# Side-chain replacements in an antibody Fv against ferrous iron transport protein A

The target was ferrous iron transport protein A from a Bacillota bacterium.

Target sequence: MLPLLKKPAGSVAVIAEIATCDRTVIRKMSSLGIVPGVSVTVLRHSPAVLLQSGHTKIALDRNLAGLVYVK

Starting Fv, numbered sequentially along each chain: VH: QVQLVESGGGVVQPGGSLRLSCAASGFTFSDYKMHWVRQVPGKGLEWVAIIFDAGDVKYYADSVQGRFTISRDNSKKTLFLRMNSLRAEDTAVYYCAKSEDGKFALDYWGQGTLVTVSS VL: DIQMTQSPSTLSASVGDRVTITCRASQGIRNYLAWYQQKPGKAPKLLIYKASNLESGVPSRFSGSGSGTEFTLTITSLQPEDFATYYCQQGPPKYTFGQGTKVEIK

Predicted complex (target, then binder):
């Protein structure tokens, strides 16, 4: 299990875990489609982390992206 | 072998400032999150701060938020803690510690450096 | 911040005893809990991470269990080197330690 922030741009990863117990953050991530089991492609890391899930692009600031662990 | 060596502790007056350093060796420093933890002599552990691998993501304990700054220089394999507006309750041994991704725990610790805030 | 409460604060035991220490979180923390051992004048040593995973080099007489809000550290046969103070810790993204449990010789 690796941090999302360590996955190179262009790589595909499956979300394993959102490393927080703050329910507000978990609900926000869920509303963006960032939940365990979802496959994402990392498009870039800066200025925010940009992910692609299917046809949807999702931007996470690096603090939020830092909570995401992948397999 | 992993080694973490803290330095920069000493005696300082209330309201003063101090900068702690932690020299790291025996692992790829830039791959790991780093922490500061403090302990008042004879008392329990208090987590102070974390900094992520790249140095841009940081979290602080409420007790130090706005007064302390964690930073790192990955090229020099060094972790820092700048402490401003020091108070008597900041008197403690300060430990540098490493965590490994996915453990969510501090697997290697330094020996600590003593900070004394007294008038 | 999440508060971590250990019980008991002090525990007297003899070599060979089974010792159980409890840690309670102020809210659910899933399995994000670690246990540490600290001897006087030394830095803490990691024993258990993610509630139940034994750190490399830690004797198998140490075990951890629990999830959510209540966690236990168990030493199945206390050895002379196990007299120490034990701390639980929750995190991420911020981290909090329990107040500690001192295990003393009876």
């Amino acid at each position: 299990m690796l941090p999302l922030l360590k996955k190179p741009a262009g790589s595909v990863a499956v979300i394993a875990e959102i490393a927080t117990c703050d329910r507000t953050v978990i609900r926000k991530m869920s509303s963006l489609g960032i939940v365990p089991g979802v496959s994402v492609t990392v498009l870039r890391h800066s200025p925010a982390v940009l992910l692609q899930s299917g046809h949807t692009k999702i931007a996470l600031d690096r603090n939020l992206a830092g909570l995401v662990y992948v397999k | 072998q992993v080694q973490l060596v803290e330095s920069g502790g000493g005696v300082v007056q209330p309201g003063g400032s101090l900068r702690l350093s932690c020299a790291a060796s025996g692992f790829t420093f830039s791959d790991y999150k780093m922490h500061w933890v403090r302990q008042v002599p004879g008392k329990g552990l208090e987590w102070v701060a974390i900094i992520f691998d790249a140095g841009d993501v940081k979290y602080y304990a409420d007790s130090v938020q706005g007064r302390f700054t964690i930073s790192r220089d990955n090229s020099k394999k060094t972790l820092f803690l700048r402490m401003n507006s020091l108070r008597a309750e900041d008197t403690a041994v300060y430990y540098c510690a490493k965590s490994e991704d996915g453990k969510f725990a501090l697997d290697y610790w330094g020996q600590g450096t003593l900070v004394t805030v007294s008038s | 911040d999440i508060q971590m409460t250990q019980s008991p604060s002090t525990l007297s035991a003899s070599v060979g005893d089974r010792v159980t220490i409890t840690c309670r979180a102020s809210q659910g923390i899933r399995n994000y809990l670690a246990w540490y051992q600290q001897k006087p004048g030394k830095a803490p040593k990691l024993l258990i991470y993610k509630a139940s995973n034994l750190e490399s080099g830690v004797p198998s007489r140490f075990s951890g269990s629990g999830s959510g809000t209540e966690f236990t550290l168990t030493i199945t046969s206390l050895q002379p080197e196990d007299f120490a103070t034990y701390y639980c810790q929750q995190g991420p993204p911020k981290y909090t330690f329990g107040q500690g449990t001192k295990v003393e010789i009876k």

All structures and effects described here were computational predictions, and none was confirmed by experiment.

## Round 1: heavy Y59I and light Y32R

Heavy Y59I with light Y32R was predicted to be strongly deleterious relative to the starting design. Light Tyr32 had hydrogen-bonded to target Glu17 and lain against Glu17, Ala19 and Cys21. Arginine formed a salt bridge with Glu17 and still reached Ala19, but left Cys21 to light Ile29. Heavy Ile59 lost the tyrosine's glancing contact with target Asn63 and Leu67. Losing either aromatic ring may have outweighed the new charge pair.

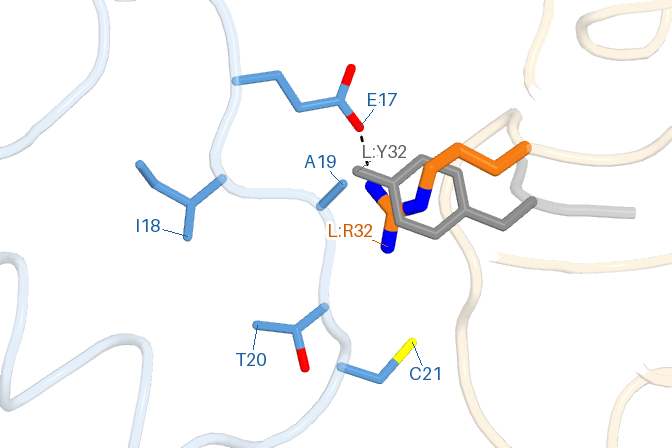
Light Y32R, with the old side chain in gray, the new one in orange, and target Glu17, Ala19, Cys21 and their neighbors in blue. Each close-up shows one of several predicted models, with close polar atoms joined by dashes; only those that persist from model to model count as bonds in the text.

## Round 2: heavy F52E and V57E

Heavy F52E and V57E together were predicted to diminish binding sharply. Heavy Phe52 had rested on target Gly66, whereas glutamate found no stable partner. Heavy Glu57 stayed against target Arg62 and Asn63 without forming a salt bridge. Glycine leaves a helix surface open to a flat ring, so the lost phenylalanine was a plausible cause.

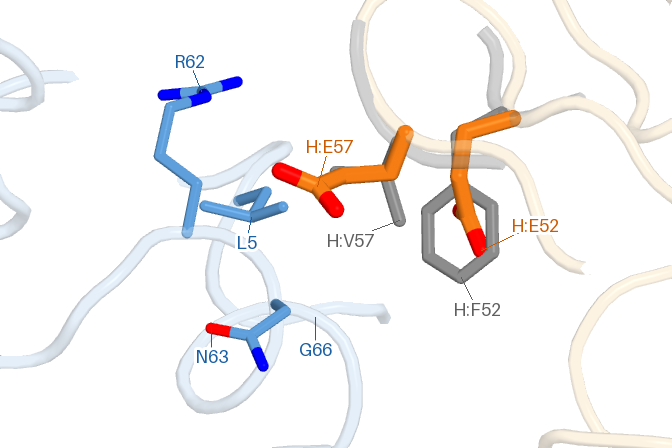
Heavy V57E and F52E beside target Leu5, Arg62, Asn63 and Gly66.

## Round 3: light R30K and Y32L

The pairing of light R30K and Y32L was computed to be unfavorable, and the starting design again stood. Light Lys30 preserved the arginine's hydrogen bonds to the backbone of target Ile18 and Thr20 and added a salt bridge with Glu17. Light Leu32, however, held none of the tyrosine's contacts, probably because it lacked the reach and the hydroxyl.

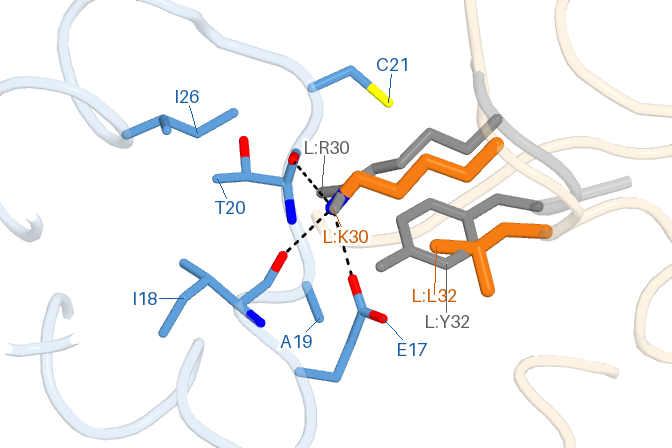
Light R30K and Y32L with target Glu17 through Cys21 and Ile26.

## Round 4: heavy V57L and light P93T

Heavy V57L with light P93T was predicted to boost binding, and both were carried forward. Like valine, heavy Leu57 lay against target Arg62 and Asn63. Light Thr93 only grazed target Ala19 and Leu67, where proline had sat against Thr20 and Leu67. Elsewhere, heavy Tyr59 gained a hydrogen bond to target Asn63, heavy Asp101 met target Tyr69, and light Ile29 met target Cys21, although heavy Asp56 fitted less closely against target Arg62. The benefit may have come from this wider resettling.

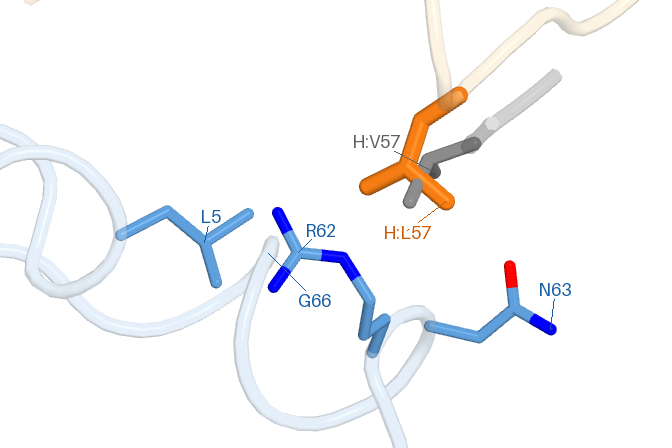
Heavy V57L facing target Leu5, Arg62, Asn63 and Gly66.

## Round 5: heavy D101S, G102S and F104Y

Against the best design so far, heavy D101S, G102S and F104Y were computed to be highly unfavorable. Heavy Tyr104 remained on target Ala19 and Tyr69 and added contact with Glu17, including a hydrogen bond. Heavy Ser101 still touched target Pro3 and Tyr69, and heavy Ser102 brushed target Met1 as glycine had. These contacts did not explain the decline, though the loop may have needed its charge or its flexible glycine.

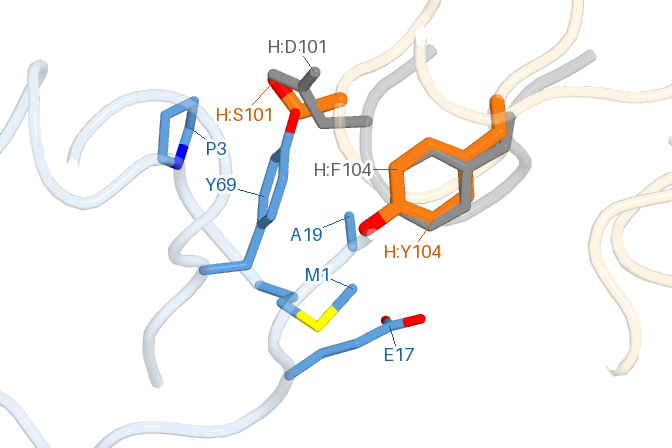
Heavy F104Y and D101S near target Met1, Pro3, Glu17, Ala19 and Tyr69.

## Round 6: heavy S30N, light R30Y and light Y95M

Combining heavy S30N with light R30Y and Y95M was predicted to be beneficial, and this became the best design so far. Light Tyr30 exchanged the arginine's hydrogen bonds to the backbone of target Ile18 and Thr20 for contact with Cys21 and Ile26, a nonpolar patch likely to suit a ring. Heavy Asn30 lost a backbone hydrogen bond to target Lys6, while heavy Phe104 gained contact with target Met1. Light position 95 had no lasting contact before or after. The tyrosine was the most plausible contributor but was not tested alone.

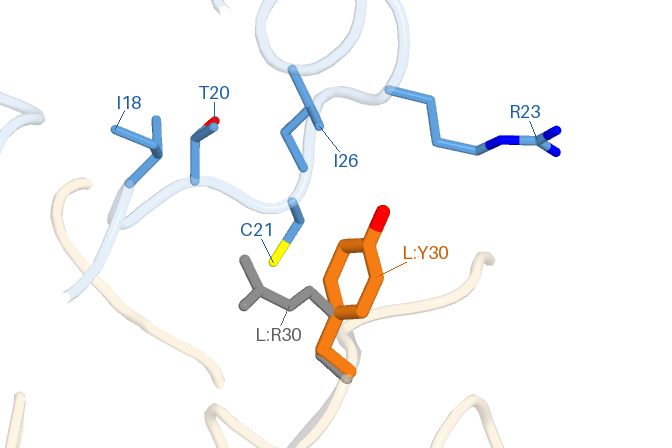
Light R30Y with target Ile18, Thr20, Cys21, Arg23 and Ile26.

## Round 7: heavy F52W and light P92T

Heavy F52W plus light P92T was predicted to diminish binding greatly. Heavy Phe52 had covered target Gly66, and light Pro92 had fitted against target Ala19 and Thr20. The variant could not be placed reliably on the target, so its contacts were unknown. An oversized indole or the loss of proline's rigidity could have been responsible.

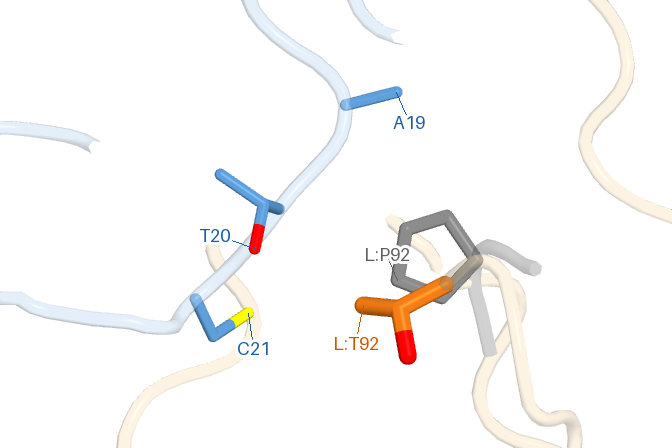
Light P92T next to target Ala19, Thr20 and Cys21.

## Round 8: heavy D31S, L57V and E100S

Heavy D31S, L57V and E100S were together predicted to be deleterious. The salt bridge from heavy Asp31 to target Lys6 gave way to a backbone hydrogen bond. Heavy Val57 still met target Arg62 and Asn63, but heavy Tyr59 lost its bond to Asn63. Heavy position 100 had no steady partner in either form. New hydrogen bonds from light Gln27 and Thr93 to the target backbone apparently did not compensate.

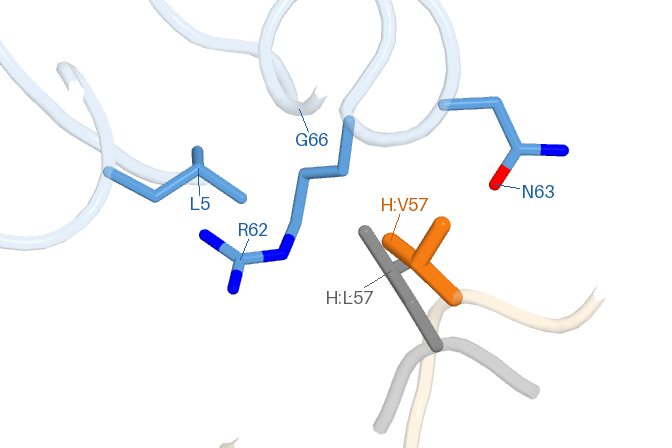
Heavy L57V alongside target Leu5, Arg62, Asn63 and Gly66.

## Round 9: heavy D31N and G102S

Heavy D31N with G102S was computed to be very unfavorable. Heavy Asn31, similar to aspartate in shape but uncharged, lost the salt bridge with target Lys6. Heavy Ser102 still skimmed target Met1, while light Tyr30 lost target Cys21. The result suggested that the charge mattered, although G102S had also been part of round 5 and could have carried its own cost.

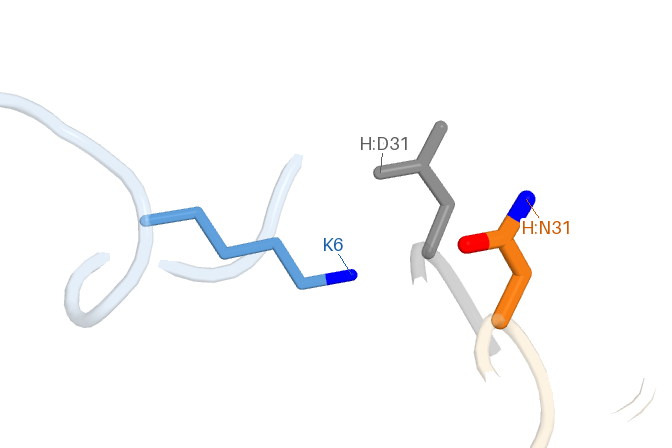
Heavy D31N and target Lys6.

## Round 10: heavy L57V and light Y30R

The reversions heavy L57V and light Y30R were predicted to diminish binding. Light Arg30 recovered its bonds to the backbone of target Ile18 and Thr20 but gave up Cys21 and Ile26. Heavy Val57 kept the leucine's partners, yet the hydrogen bond from heavy Tyr59 shifted to the backbone of target Asn63, and heavy Asp31 lost its salt bridge. This supported leucine and tyrosine as a pair without separating their effects.

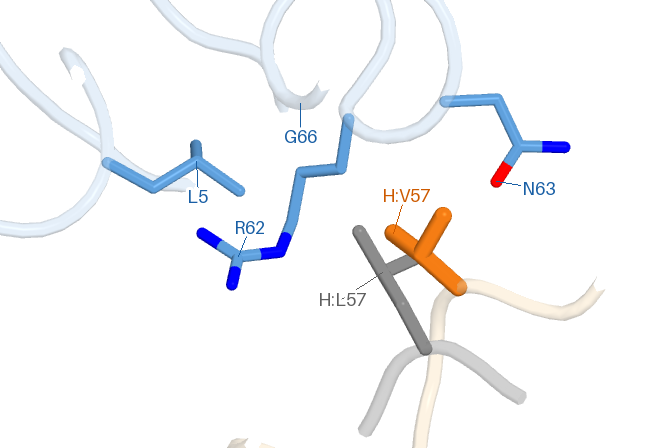
Heavy L57V shown with target Leu5, Arg62, Asn63 and Gly66.

## Round 11: heavy N30S, D56T and L57V

Heavy N30S, D56T and L57V were predicted to be severely deleterious. Heavy Thr56 could not maintain the aspartate's salt bridge with target Arg62, and heavy Ser30 lost a marginal contact with target Lys6. Heavy Val57 stayed in place, again without the bond from heavy Tyr59 to target Asn63. The decline exceeded that of the other L57V variants, which pointed to the lost charge pair.

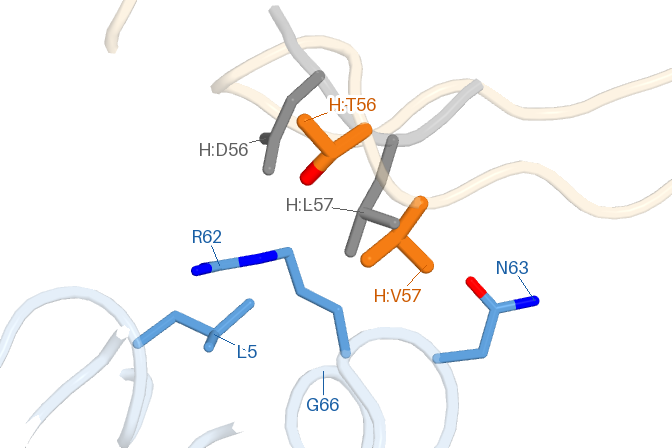
Heavy L57V and D56T near target Arg62, Asn63 and Gly66.

## Round 12: heavy L57S, light Y30L and light P92W

Heavy L57S with light Y30L and P92W was computed to be strongly unfavorable. The replaced residues had covered target Arg62 and Asn63, Cys21 and Ile26, and Ala19 and Thr20, respectively. No dependable arrangement of the complex emerged. Tryptophan may have been too bulky for the proline's site, but the loss could not be assigned to any one replacement.

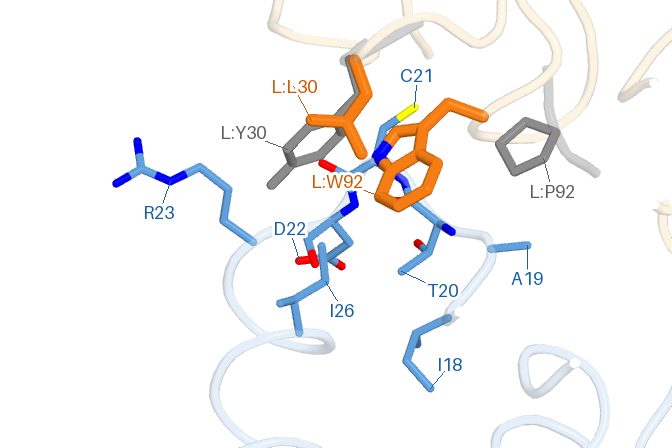
Light P92W and Y30L, overlaid on the earlier design's pose, with target Ile18 through Arg23 and Ile26.

## Round 13: heavy L57R and D101R

Heavy L57R and D101R were predicted to diminish binding steeply. Heavy Leu57 had adjoined target Arg62 and Asn63, and heavy Asp101 had adjoined target Pro3 and Tyr69. The new complex was too uncertain for its contacts to be read. Repulsion was a reasonable inference, since the heavy chain faced positive charges at target Lys6 and Arg62.

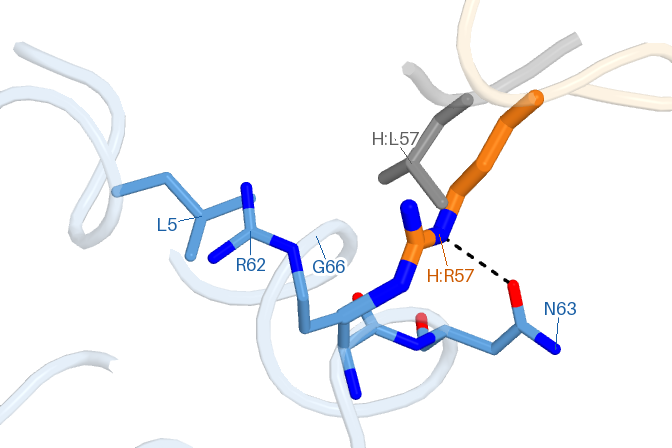
Heavy L57R beside target Leu5, Arg62, Asn63 and Gly66.

## Round 14: heavy D53E and F104W

Heavy D53E and F104W were computed to be favorable, and both entered the best design so far. Heavy Trp104 lost target Met1 but kept the phenylalanine's contacts with Glu17, Ala19 and Tyr69 and added a hydrogen bond to Glu17. Heavy Glu53 surrendered the salt bridge with target Lys6 and only brushed Pro3, while light Tyr32 lost target Ala19. The indole, a broad ring with a hydrogen-bond donor, probably outweighed these losses, though its effect was not isolated.

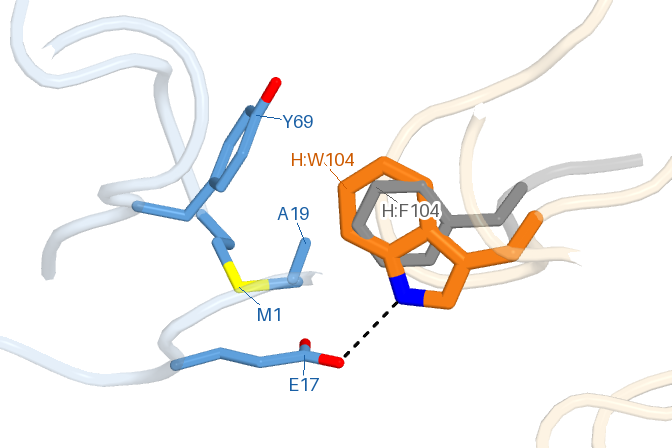
Heavy F104W among target Met1, Glu17, Ala19 and Tyr69.

## Round 15: heavy K33T and light I29L

Heavy K33T with light I29L was predicted to be highly deleterious. Heavy Lys33 had hydrogen-bonded to target Tyr69, and light Ile29 had leaned on target Cys21. Threonine was probably too short to make the same bond, and leucine may have reshaped its loop, but the variant yielded no trustworthy placement in which to check either idea.

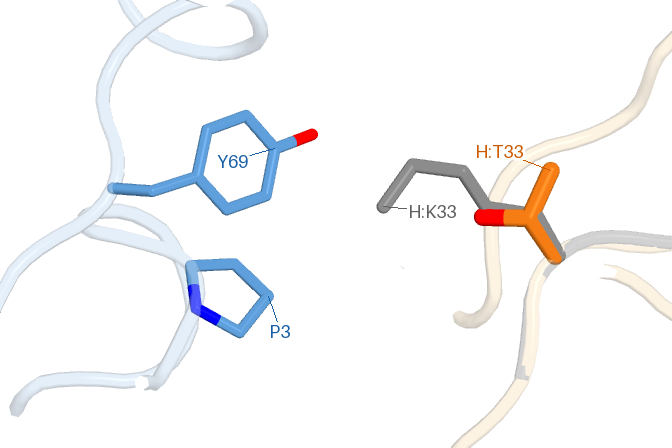
Heavy K33T, overlaid on the earlier design's pose, with target Pro3 and Tyr69.

## Round 16: heavy N30D, heavy L57S and light K50R

Heavy N30D and L57S with light K50R were predicted to diminish binding greatly. Light Arg50 turned a faint contact with target Glu17 into a salt bridge, while heavy Asp30 made no stable contact. Heavy Ser57 scarcely reached target Arg62 and Asn63, and heavy Tyr59 lost its bond to Asn63. The added salt bridge seemed unable to make up for the missing leucine.

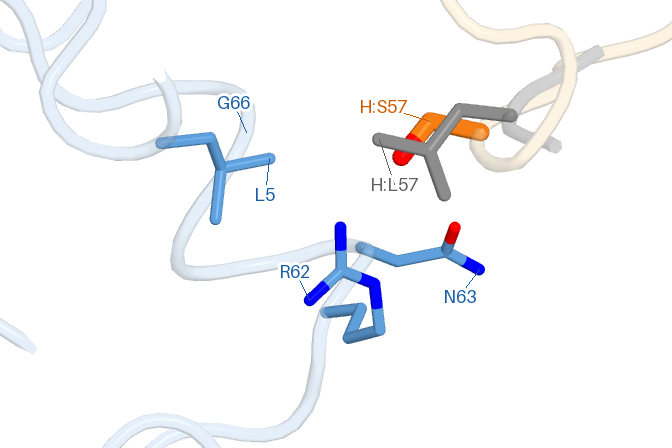
Heavy L57S opposite target Leu5, Arg62, Asn63 and Gly66.

## The retained replacements

The best design overall came from round 14 and was predicted to bind far better than the starting Fv. It carried heavy S30N, D53E, V57L and F104W with light R30Y, P93T and Y95M, and its interface was modelled with confidence.

Final Fv: VH: QVQLVESGGGVVQPGGSLRLSCAASGFTFNDYKMHWVRQVPGKGLEWVAIIFEAGDLKYYADSVQGRFTISRDNSKKTLFLRMNSLRAEDTAVYYCAKSEDGKWALDYWGQGTLVTVSS VL: DIQMTQSPSTLSASVGDRVTITCRASQGIYNYLAWYQQKPGKAPKLLIYKASNLESGVPSRFSGSGSGTEFTLTITSLQPEDFATYYCQQGPTKMTFGQGTKVEIK

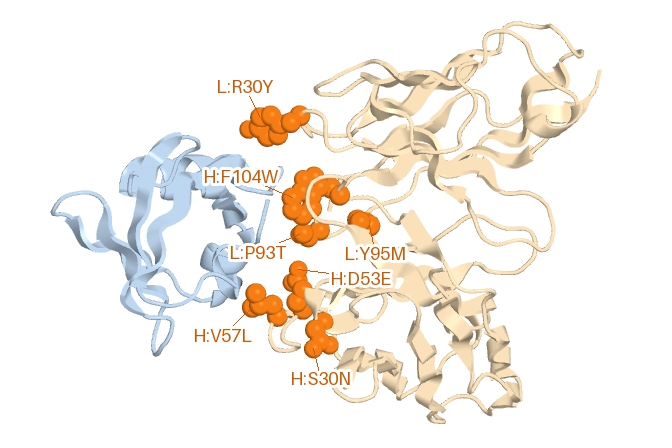
The whole final complex, with the target in pale blue, the binder in pale orange and the side chains that differ from the start as orange spheres.

## What the predictions favored

Around target Glu17, Ala19, Cys21, Ile26 and Tyr69, the predictions favored aromatic side chains. Heavy Trp104 and light Tyr32 combined ring contact with hydrogen bonds to target Glu17, and light Tyr30 covered target Cys21 and Ile26. Nonpolar light Ile29 and Pro92 filled out this surface, while heavy Lys33 and Asp101 engaged target Tyr69.

On the target's helices, the preferred arrangement paired heavy Asp31 with target Lys6 and heavy Asp56 with target Arg62. It also placed heavy Phe52 over target Gly66, heavy Leu57 against target Arg62 and Asn63, and heavy Tyr59 within hydrogen-bonding reach of Asn63.

Because replacements were always made in groups, the cautions remained inferences. The predictions argued against neutralizing heavy Asp31 or Asp56, shortening heavy Leu57, adding arginine near the target's basic residues, and replacing heavy Phe52, heavy Gly102 or light Pro92. They also argued against giving up close side-chain fit, such as that of light Tyr32, for a new salt bridge to target Glu17.